Side-chain changes in a minibinder for UPF0102 protein D6731_10985

The target was the bacterial UPF0102 protein D6731_10985.

Target sequence: MDLGRYGEDAALAAARARGARLLARNWRTRRGELDLVLDEGGVVVFVEVKARRGRSHGTGLQAVTPKKQRRLLRAAHAFLSATARCPDATPCRFDVAEVDGDGAVRWVEGAFTG

Starting minibinder: DDKKKIKLLKKALKVIRKEAKKRGLDTDDLRDEIDFMEDNVKQALKMVKEGEPDADEQILVIFLELDVNPELKKLLPKDLRKDIKKAIKESKQ

Backbone model:
């Protein structure tokens, strides 16, 4: 992910407007980096933040590659374990937040499943 | 309070790095893990300086990792492990 800080700030602001609470930001592990980790109503939400350059419409959100999905799943598992959550029993999902140059956020809930 | 906890985290990681070298345990993997944890502390400090409302959550997650990761925990002296557990307890109030 080559998103600037402004995109992450915009995604976080959008998430907070929906009542989510930030658990971790730019969390680094040997298994990968988690852009935003949120608590939304007891669900742990791992958000991949993507920058959208330009103003083209269409399918601006790109799928997270299978390789990146595996890396994110391993990083998420490590996060849940470190925070004393049972990975098999904790409701979680993986979202994508696409942010354009004006700070507008396009949010895709459950962009992939583990 | 948050700055005090960050100071403790920086001290703990410095001791972990020093002890790993002293014991001949500083593999590439362990050095990477320590570097990543230092980056997480830098992010937490940035959040504190910027007044982010959930900075304390980032700080807590770093402490939890130090408490549960056996390769990092074993490199901490008893008094620092006790300080880390105390910080975790205080954060859950």
């Amino acid at each position: 992910m080559d998103l600037g800080r402004y995109g992450e700030d915009a995604a976080l602001a959008a998430a907070r407007a929906r009542g989510a609470r930030l658990l971790a930001r730019n969390w680094r592990t040997r298994r990968g980096e988690l852009d935003l980790v949120l608590d939304e109503g007891g669900v742990v939400v791992f958000v991949e933040v993507k920058a959208r350059r330009g103003r083209s419409h269409g399918t601006g959100l790109q799928a997270v590659t299978p390789k990146k999905q595996r890396r994110l799943l391993r990083a998420a598992h490590a996060f849940l374990s470190a925070t004393a959550r049972c990975p098999d029993a904790t409701p979680c999902r993986f979202d994508v937040a696409e942010v354009d140059g004006d700070g507008a956020v396009r949010w895709v809930e459950g962009a992939f499943t583990g | 309070d948050d700055k005090k906890k960050i100071k403790l985290l920086k001290k703990a990681l410095k001791v972990i790095r020093k002890e790993a070298k002293k014991r001949g345990l500083d593999t590439d993997d362990l050095r990477d893990e320590i570097d990543f944890m230092e980056d997480n502390v830098k992010q937490a400090l940035k959040m504190v300086k910027e007044g982010e409302p959930d900075a304390d959550e980032q700080i807590l997650v770093i402490f939890l990792e130090l408490d549960v990761n056996p390769e990092l925990k074993k490199l901490l002296p008893k008094d620092l492990r006790k300080d880390i557990k105390k910080a975790i307890k205080e954060s859950k109030q």

All structures and changes in binding described here were predicted by computation, not observed experimentally.

The first design, E57F, scored far below the starting sequence. Glu57, in binder helix 3, had formed a salt bridge with target Arg21 and rested against Leu23. Phenylalanine touched both but could not pair with the charge, and a bulky nonpolar ring probably suited this partly polar spot poorly.

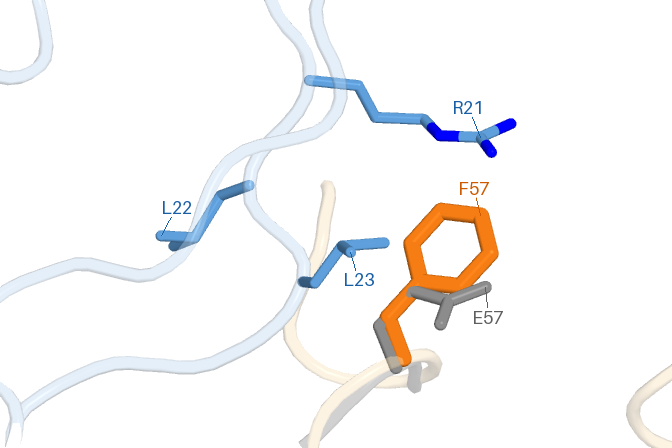
E57F beside target Arg21, Leu22 and Leu23, with the old side chain gray, the new one orange and target residues blue. These views use one predicted model apiece and draw its polar contacts as dashes; the discussion ignores those that don't recur across predictions.

The pair I62V/L64Q scored above the starting sequence. Both helix 3 positions kept their partners, Val62 against target Trp27 and Gln64 against target Thr83, so the contacts did not explain the gain. This design became the parent sequence, the best so far and the base for further mutations.

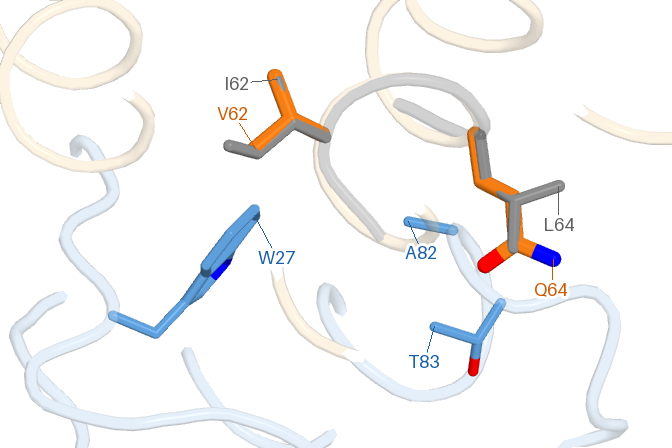
I62V/L64Q with target Trp27, Ala82 and Thr83.

P53Y/D54P fell far below the parent sequence. In the binder loop between helices 2 and 3, Pro53 had lain against target Arg16, while Asp54 made a salt bridge to Arg16 and a hydrogen bond to the backbone of target Leu22. Tyr53 found no lasting partner and Pro54 merely leaned on Leu22. Losing these polar links was a likely cost, though the two mutations could not be separated.

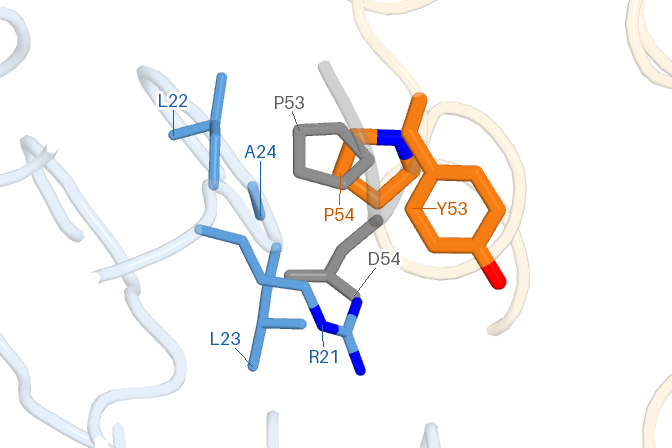
P53Y/D54P near target Arg21 through Ala24, with the old binder overlaid on the new pose.

E52L/Q58L/Q64F also scored far below the parent sequence, and the complex could not be placed reliably. It removed the salt bridge from loop residue Glu52 to target Arg16 and the hydrogen bond from helix 3 residue Gln58 to the backbone of target Arg25. It also put a ring where Gln64 had met target Thr83. Any of the three could have contributed.

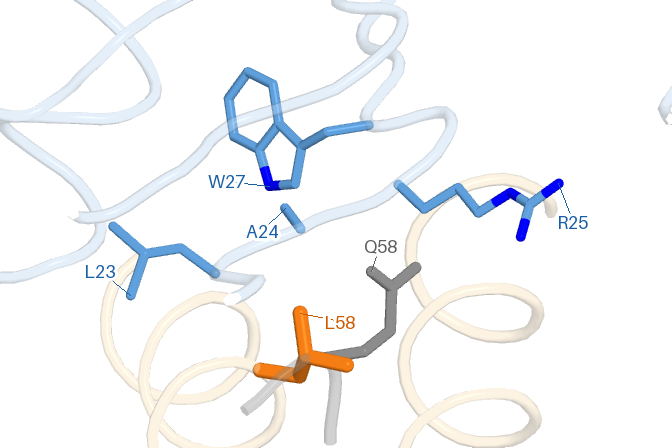
Q58L with target Leu23, Ala24, Arg25 and Trp27.

With D54H, the design came in below the parent sequence. Histidine only grazed target Arg21, the aspartate's bonds to target Arg16 and Leu22 were gone, and the binder shifted. This single change suggested that the carboxylate helped hold the loop against the target.

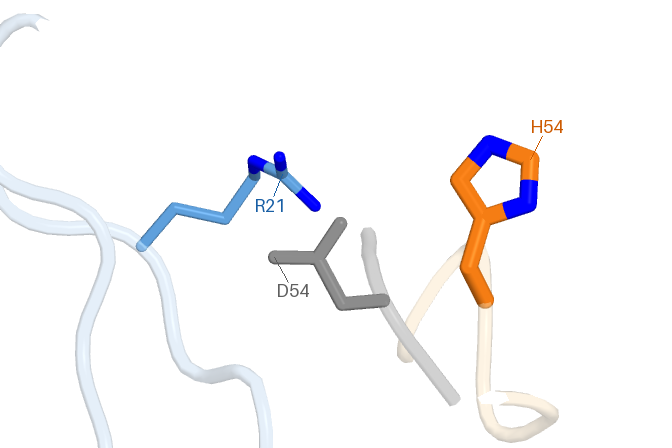
D54H near target Arg21, with the old binder overlaid on the new pose.

E57L scored below the parent sequence. Leucine kept the contact with target Leu23 but lost the salt bridge to Arg21. Like phenylalanine, it offered no polar group in exchange, which may explain both setbacks.

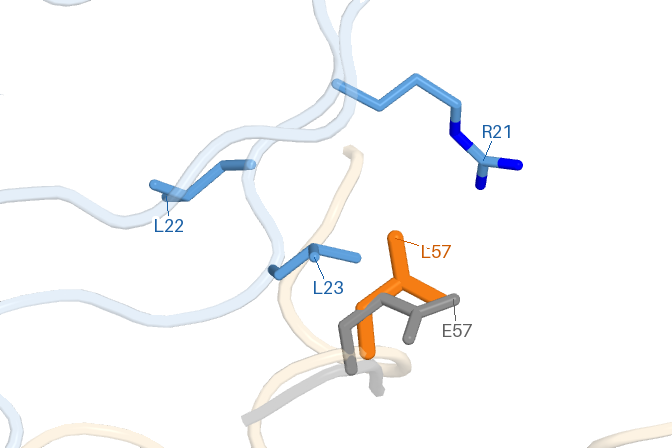
E57L with target Arg21, Leu22 and Leu23.

The combination D54L/V61A landed below the parent sequence. Leu54 made no steady contact in place of the aspartate's bonds. In helix 3, Val61 had touched target Trp27, Phe79 and Thr83, whereas alanine reached only Trp27. Given the D54H result, the lost aspartate could have been explanation enough.

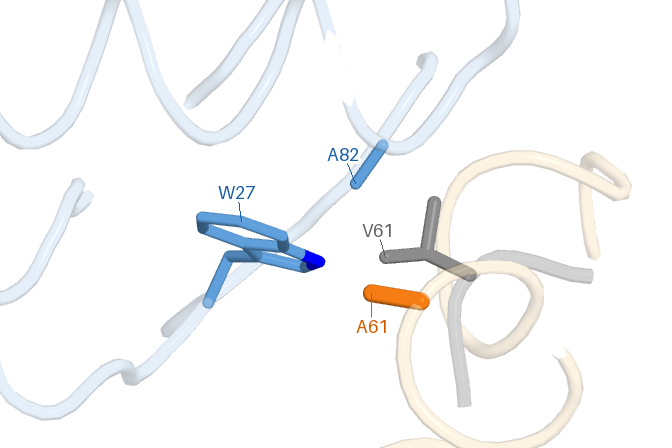
V61A near target Trp27 and Ala82, with the old binder overlaid on the new pose.

N40Y scored far below the parent sequence, leaving no dependable model of the complex. Asn40, in binder helix 2, had nestled against target Trp27 and Arg28 and hydrogen-bonded to the Arg28 backbone. A small amide can approach the exposed edge of a strand closely, and tyrosine was probably too large to do so.

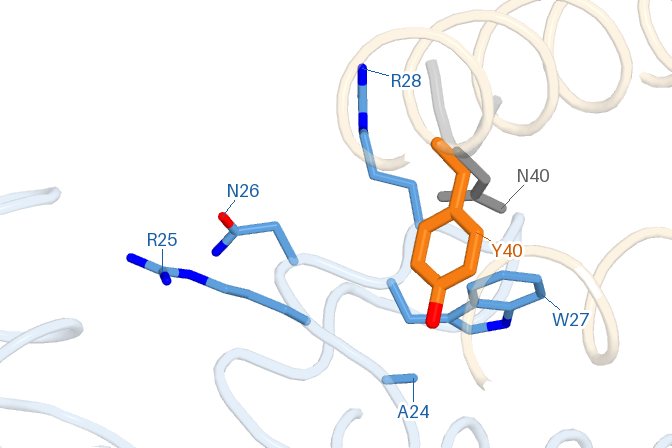
N40Y overlaid on the earlier design's pose, beside target Ala24 through Arg28.

Q58D likewise ended far below the parent sequence, with the binder's position uncertain. Gln58 had lain against target Trp27 while bonding to the Arg25 backbone. Aspartate is shorter and, like the leucine tried earlier, has no side-chain hydrogen bond donor, so glutamine's reach and amide both plausibly mattered.

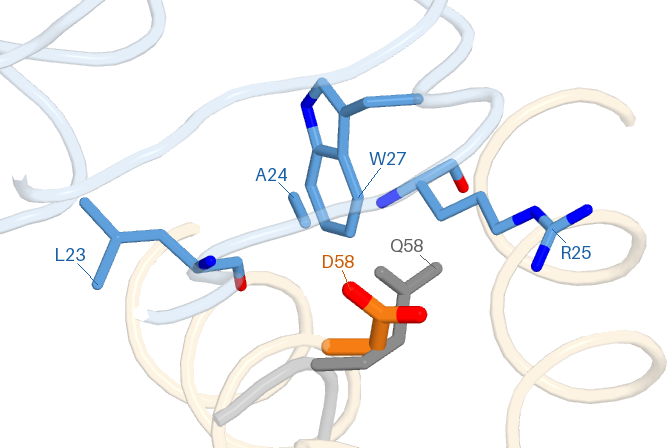
Q58D overlaid on the earlier design's pose, beside target Leu23, Ala24, Arg25 and Trp27.

For V61D, the result was far below the parent sequence, and no trustworthy arrangement emerged. Valine had occupied the largely nonpolar patch of target Trp27, Phe79 and Thr83. A carboxylate there would probably have lost its water without gaining a countercharge.

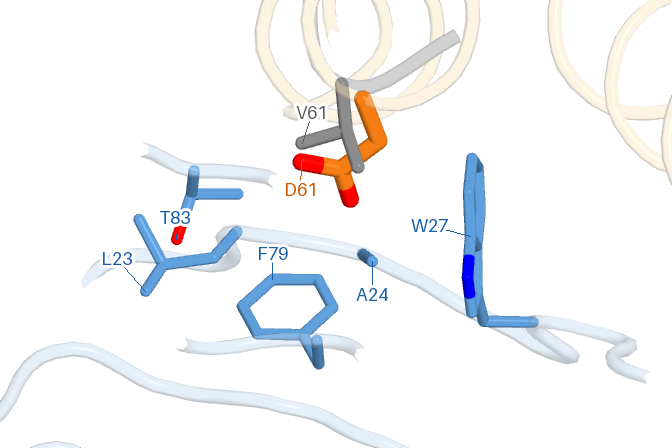
V61D overlaid on the earlier design's pose, among target Leu23, Ala24, Trp27, Phe79 and Thr83.

F36S scored below the parent sequence. Phe36, in helix 2, had spread across target Arg28, Thr29 and Arg30, but serine reached only the first two. Aromatic rings lie well against arginine side chains, and the loss of that broad surface was the likely cause.

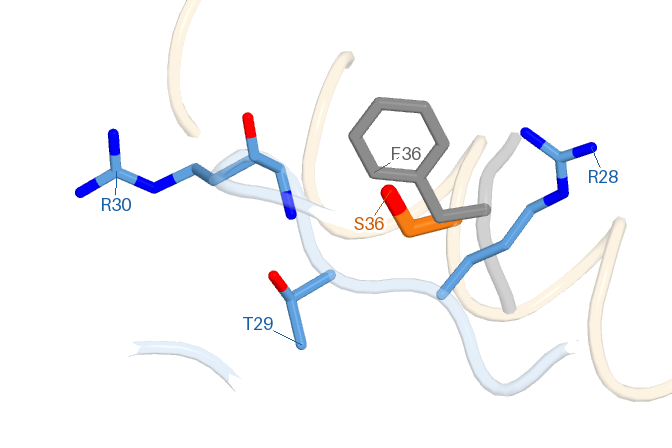
F36S with target Arg28, Thr29 and Arg30.

D29I came out about level with the parent sequence and was not kept. Asp29, in helix 2, had only brushed target Arg30. Isoleucine made fuller contact, but this brought no evident benefit.

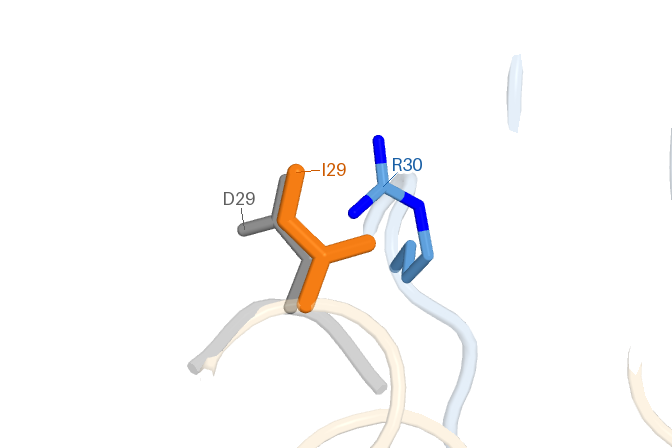
D29I beside target Arg30.

D54G dropped far below the parent sequence. Glycine lost the salt bridge to target Arg16 and the hydrogen bond to Leu22, and hardly reached either residue. It may also have loosened the binder loop.

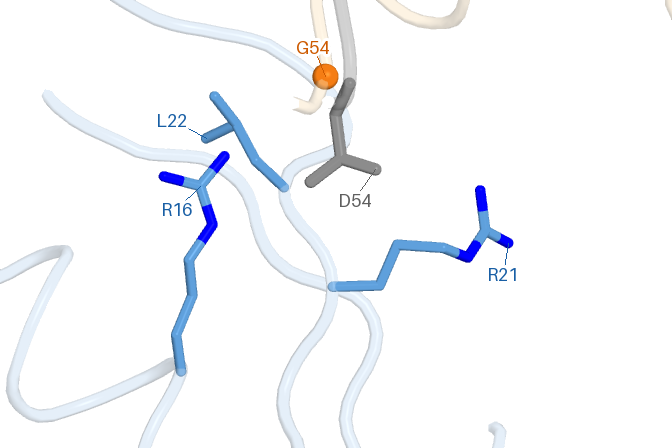
D54G with target Arg16, Arg21 and Leu22.

Q43E scored above the parent sequence. Gln43, in helix 2, had simply rested against target Arg25. Glutamate kept that contact and added salt bridges to target Arg5 and Arg25 and a hydrogen bond to Asn26. Since the two side chains are nearly the same shape, the gain most likely came from placing a negative charge between two arginines. This design became the parent sequence.

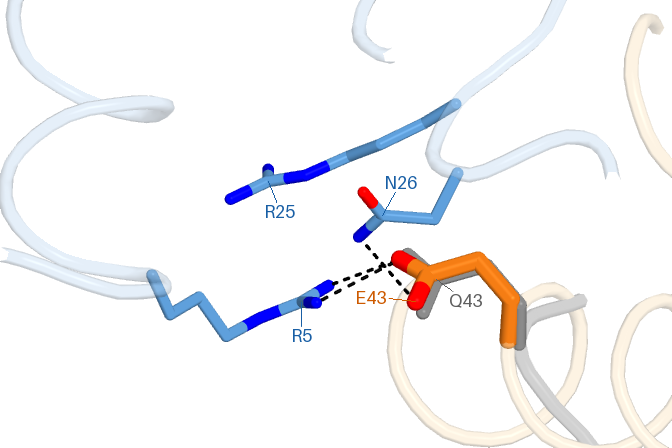
Q43E with target Arg5, Arg25 and Asn26.

E33D/M47Y/V62F finished far below the new parent sequence. In helix 2, Asp33 preserved the glutamate's salt bridge to target Arg30. Met47 had touched target Leu22, but tyrosine instead met Arg5 and hydrogen-bonded to Arg25 and Asn26. Phe62 had scant contact with target Trp27, which valine had reached well. Salt bridges from binder Glu43 to target Arg5 and from binder Asp39 to target Arg28 disappeared, so the larger rings may have disturbed more than they added.

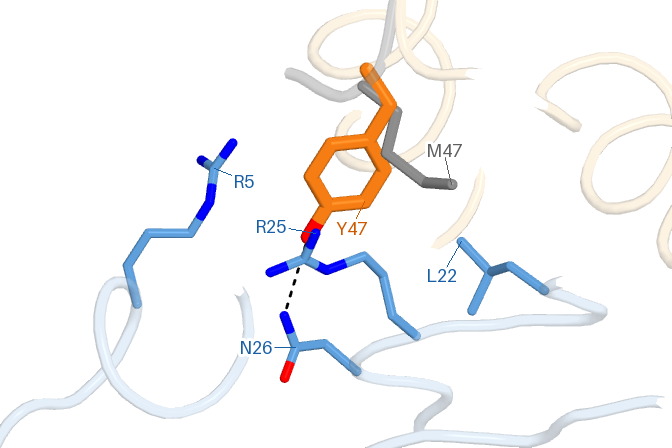
M47Y with target Arg5, Leu22, Arg25 and Asn26.

E33D alone roughly matched the parent sequence and was not adopted. The shorter acid still paired with target Arg30, although contacts around target Trp27 rearranged. This pointed to M47Y, V62F or their combination as the source of the preceding loss.

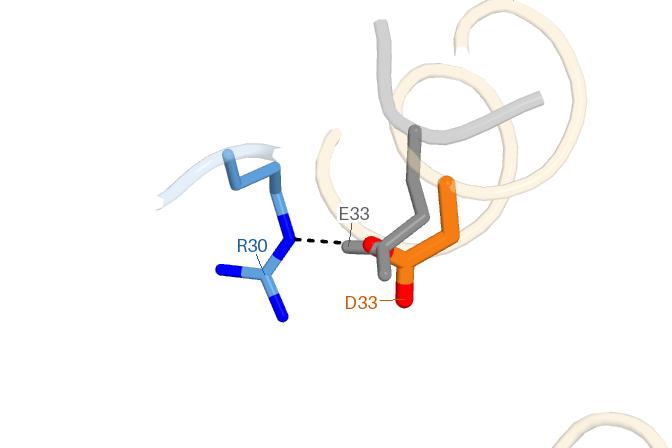
E33D beside target Arg30.

F36T/D39F/M47E, all in helix 2, scored far below the parent sequence. Thr36, like serine, failed to reach target Arg30. Phe39 touched target Asn26 and Arg28 but gave up the aspartate's salt bridge to Arg28. Glu47 only skimmed target Arg5, Leu22 and Arg25, and binder Glu43 lost its bridge to Arg25. The blame could not be apportioned, but an acid near arginines evidently did not guarantee a salt bridge.

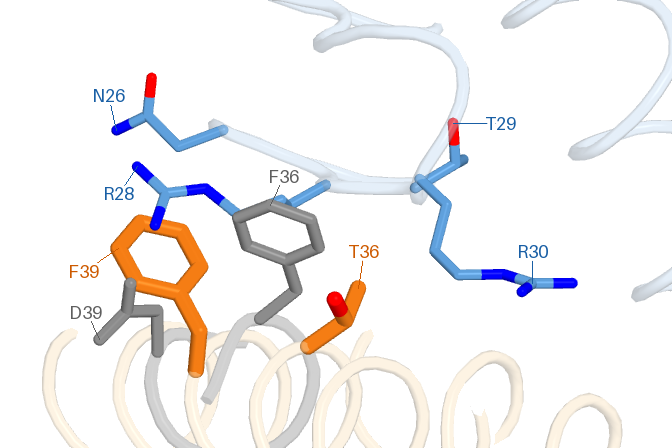
F36T/D39F with target Asn26, Arg28, Thr29 and Arg30.

E57N/V61A/E65A, all in helix 3, rose above the parent sequence. Asn57 gave up the salt bridge to target Arg21 but stayed against Leu23 and hydrogen-bonded to the Leu22 backbone. Ala61 retained only target Trp27 from valine's contacts. Glu65 had scarcely met target Trp27 and Ala82, whereas Ala65 formed a backbone-to-backbone hydrogen bond with Ala82. Smaller side chains may have let the helix settle closer, though none could be credited alone. The Arg21 bridge was thus dispensable in this setting, where position 57 made another polar link. This design became the parent sequence.

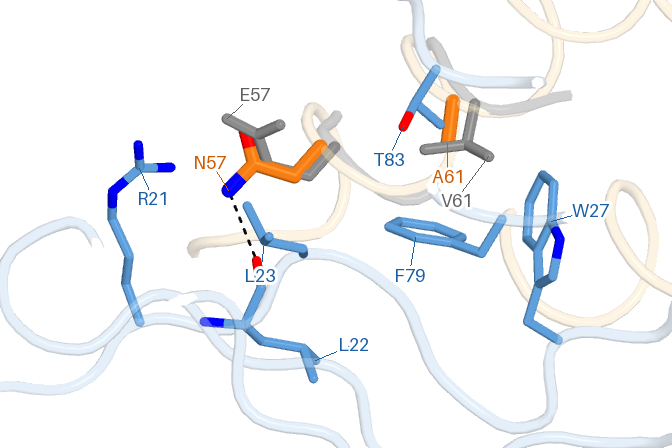
E57N/V61A with target Arg21, Leu22, Leu23, Trp27, Phe79 and Thr83.

D54E scored about even with the parent sequence and was not retained. Glutamate preserved the salt bridge to target Arg16 and the hydrogen bond to the Leu22 backbone, and also touched Arg21. The carboxylate therefore seemed to matter more than its exact reach.

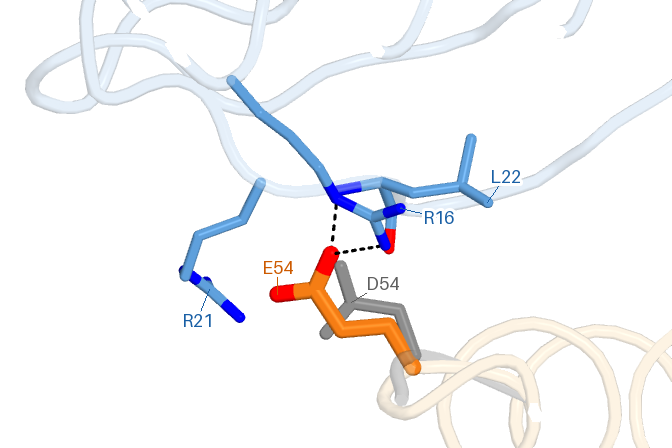
D54E with target Arg16, Arg21 and Leu22.

The best design overall carried Q43E/E57N/V61A/I62V/L64Q/E65A. It scored far above the starting sequence, and its interface was predicted with confidence.

Best sequence: DDKKKIKLLKKALKVIRKEAKKRGLDTDDLRDEIDFMEDNVKEALKMVKEGEPDADNQILAVFQALDVNPELKKLLPKDLRKDIKKAIKESKQ

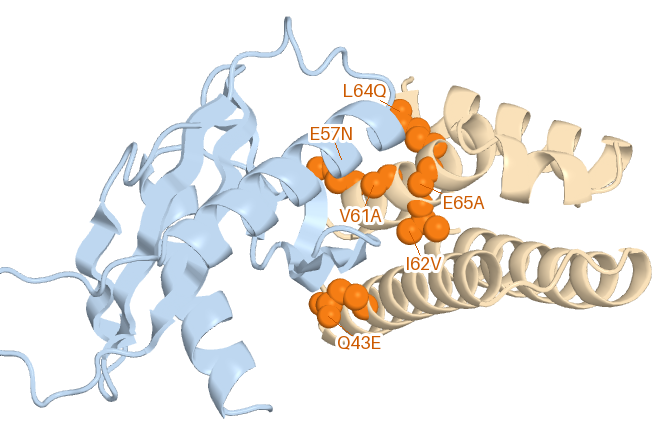
The whole final complex, with the target pale blue, the binder pale orange and side chains that differ from the start as orange spheres.

Taken together, the predictions favored binder acids positioned to pair with the target's arginines. The clearest cases were Glu43, between target Arg5 and Arg25, and aspartate or glutamate at 54, facing target Arg16. Either acid also served at binder position 33, opposite target Arg30, while Asp39, Glu50 and Glu52 supplied further salt bridges that were not tested singly.

The predictions also favored hydrogen bonds to the target's strand backbone, from binder Asn40 to Arg28, Gln58 to Arg25, and Asn57 and the acid at 54 to Leu22. Binder Phe36 provided a broad ring over target Arg28 through Arg30, and small nonpolar residues at binder positions 61, 62 and 65 suited the surface around target Trp27 and Ala82. The changes to avoid, by these predictions, were removing the acid at 54, placing a nonpolar residue at 57 or an acid at 61, enlarging Asn40, replacing Gln58 and shrinking Phe36.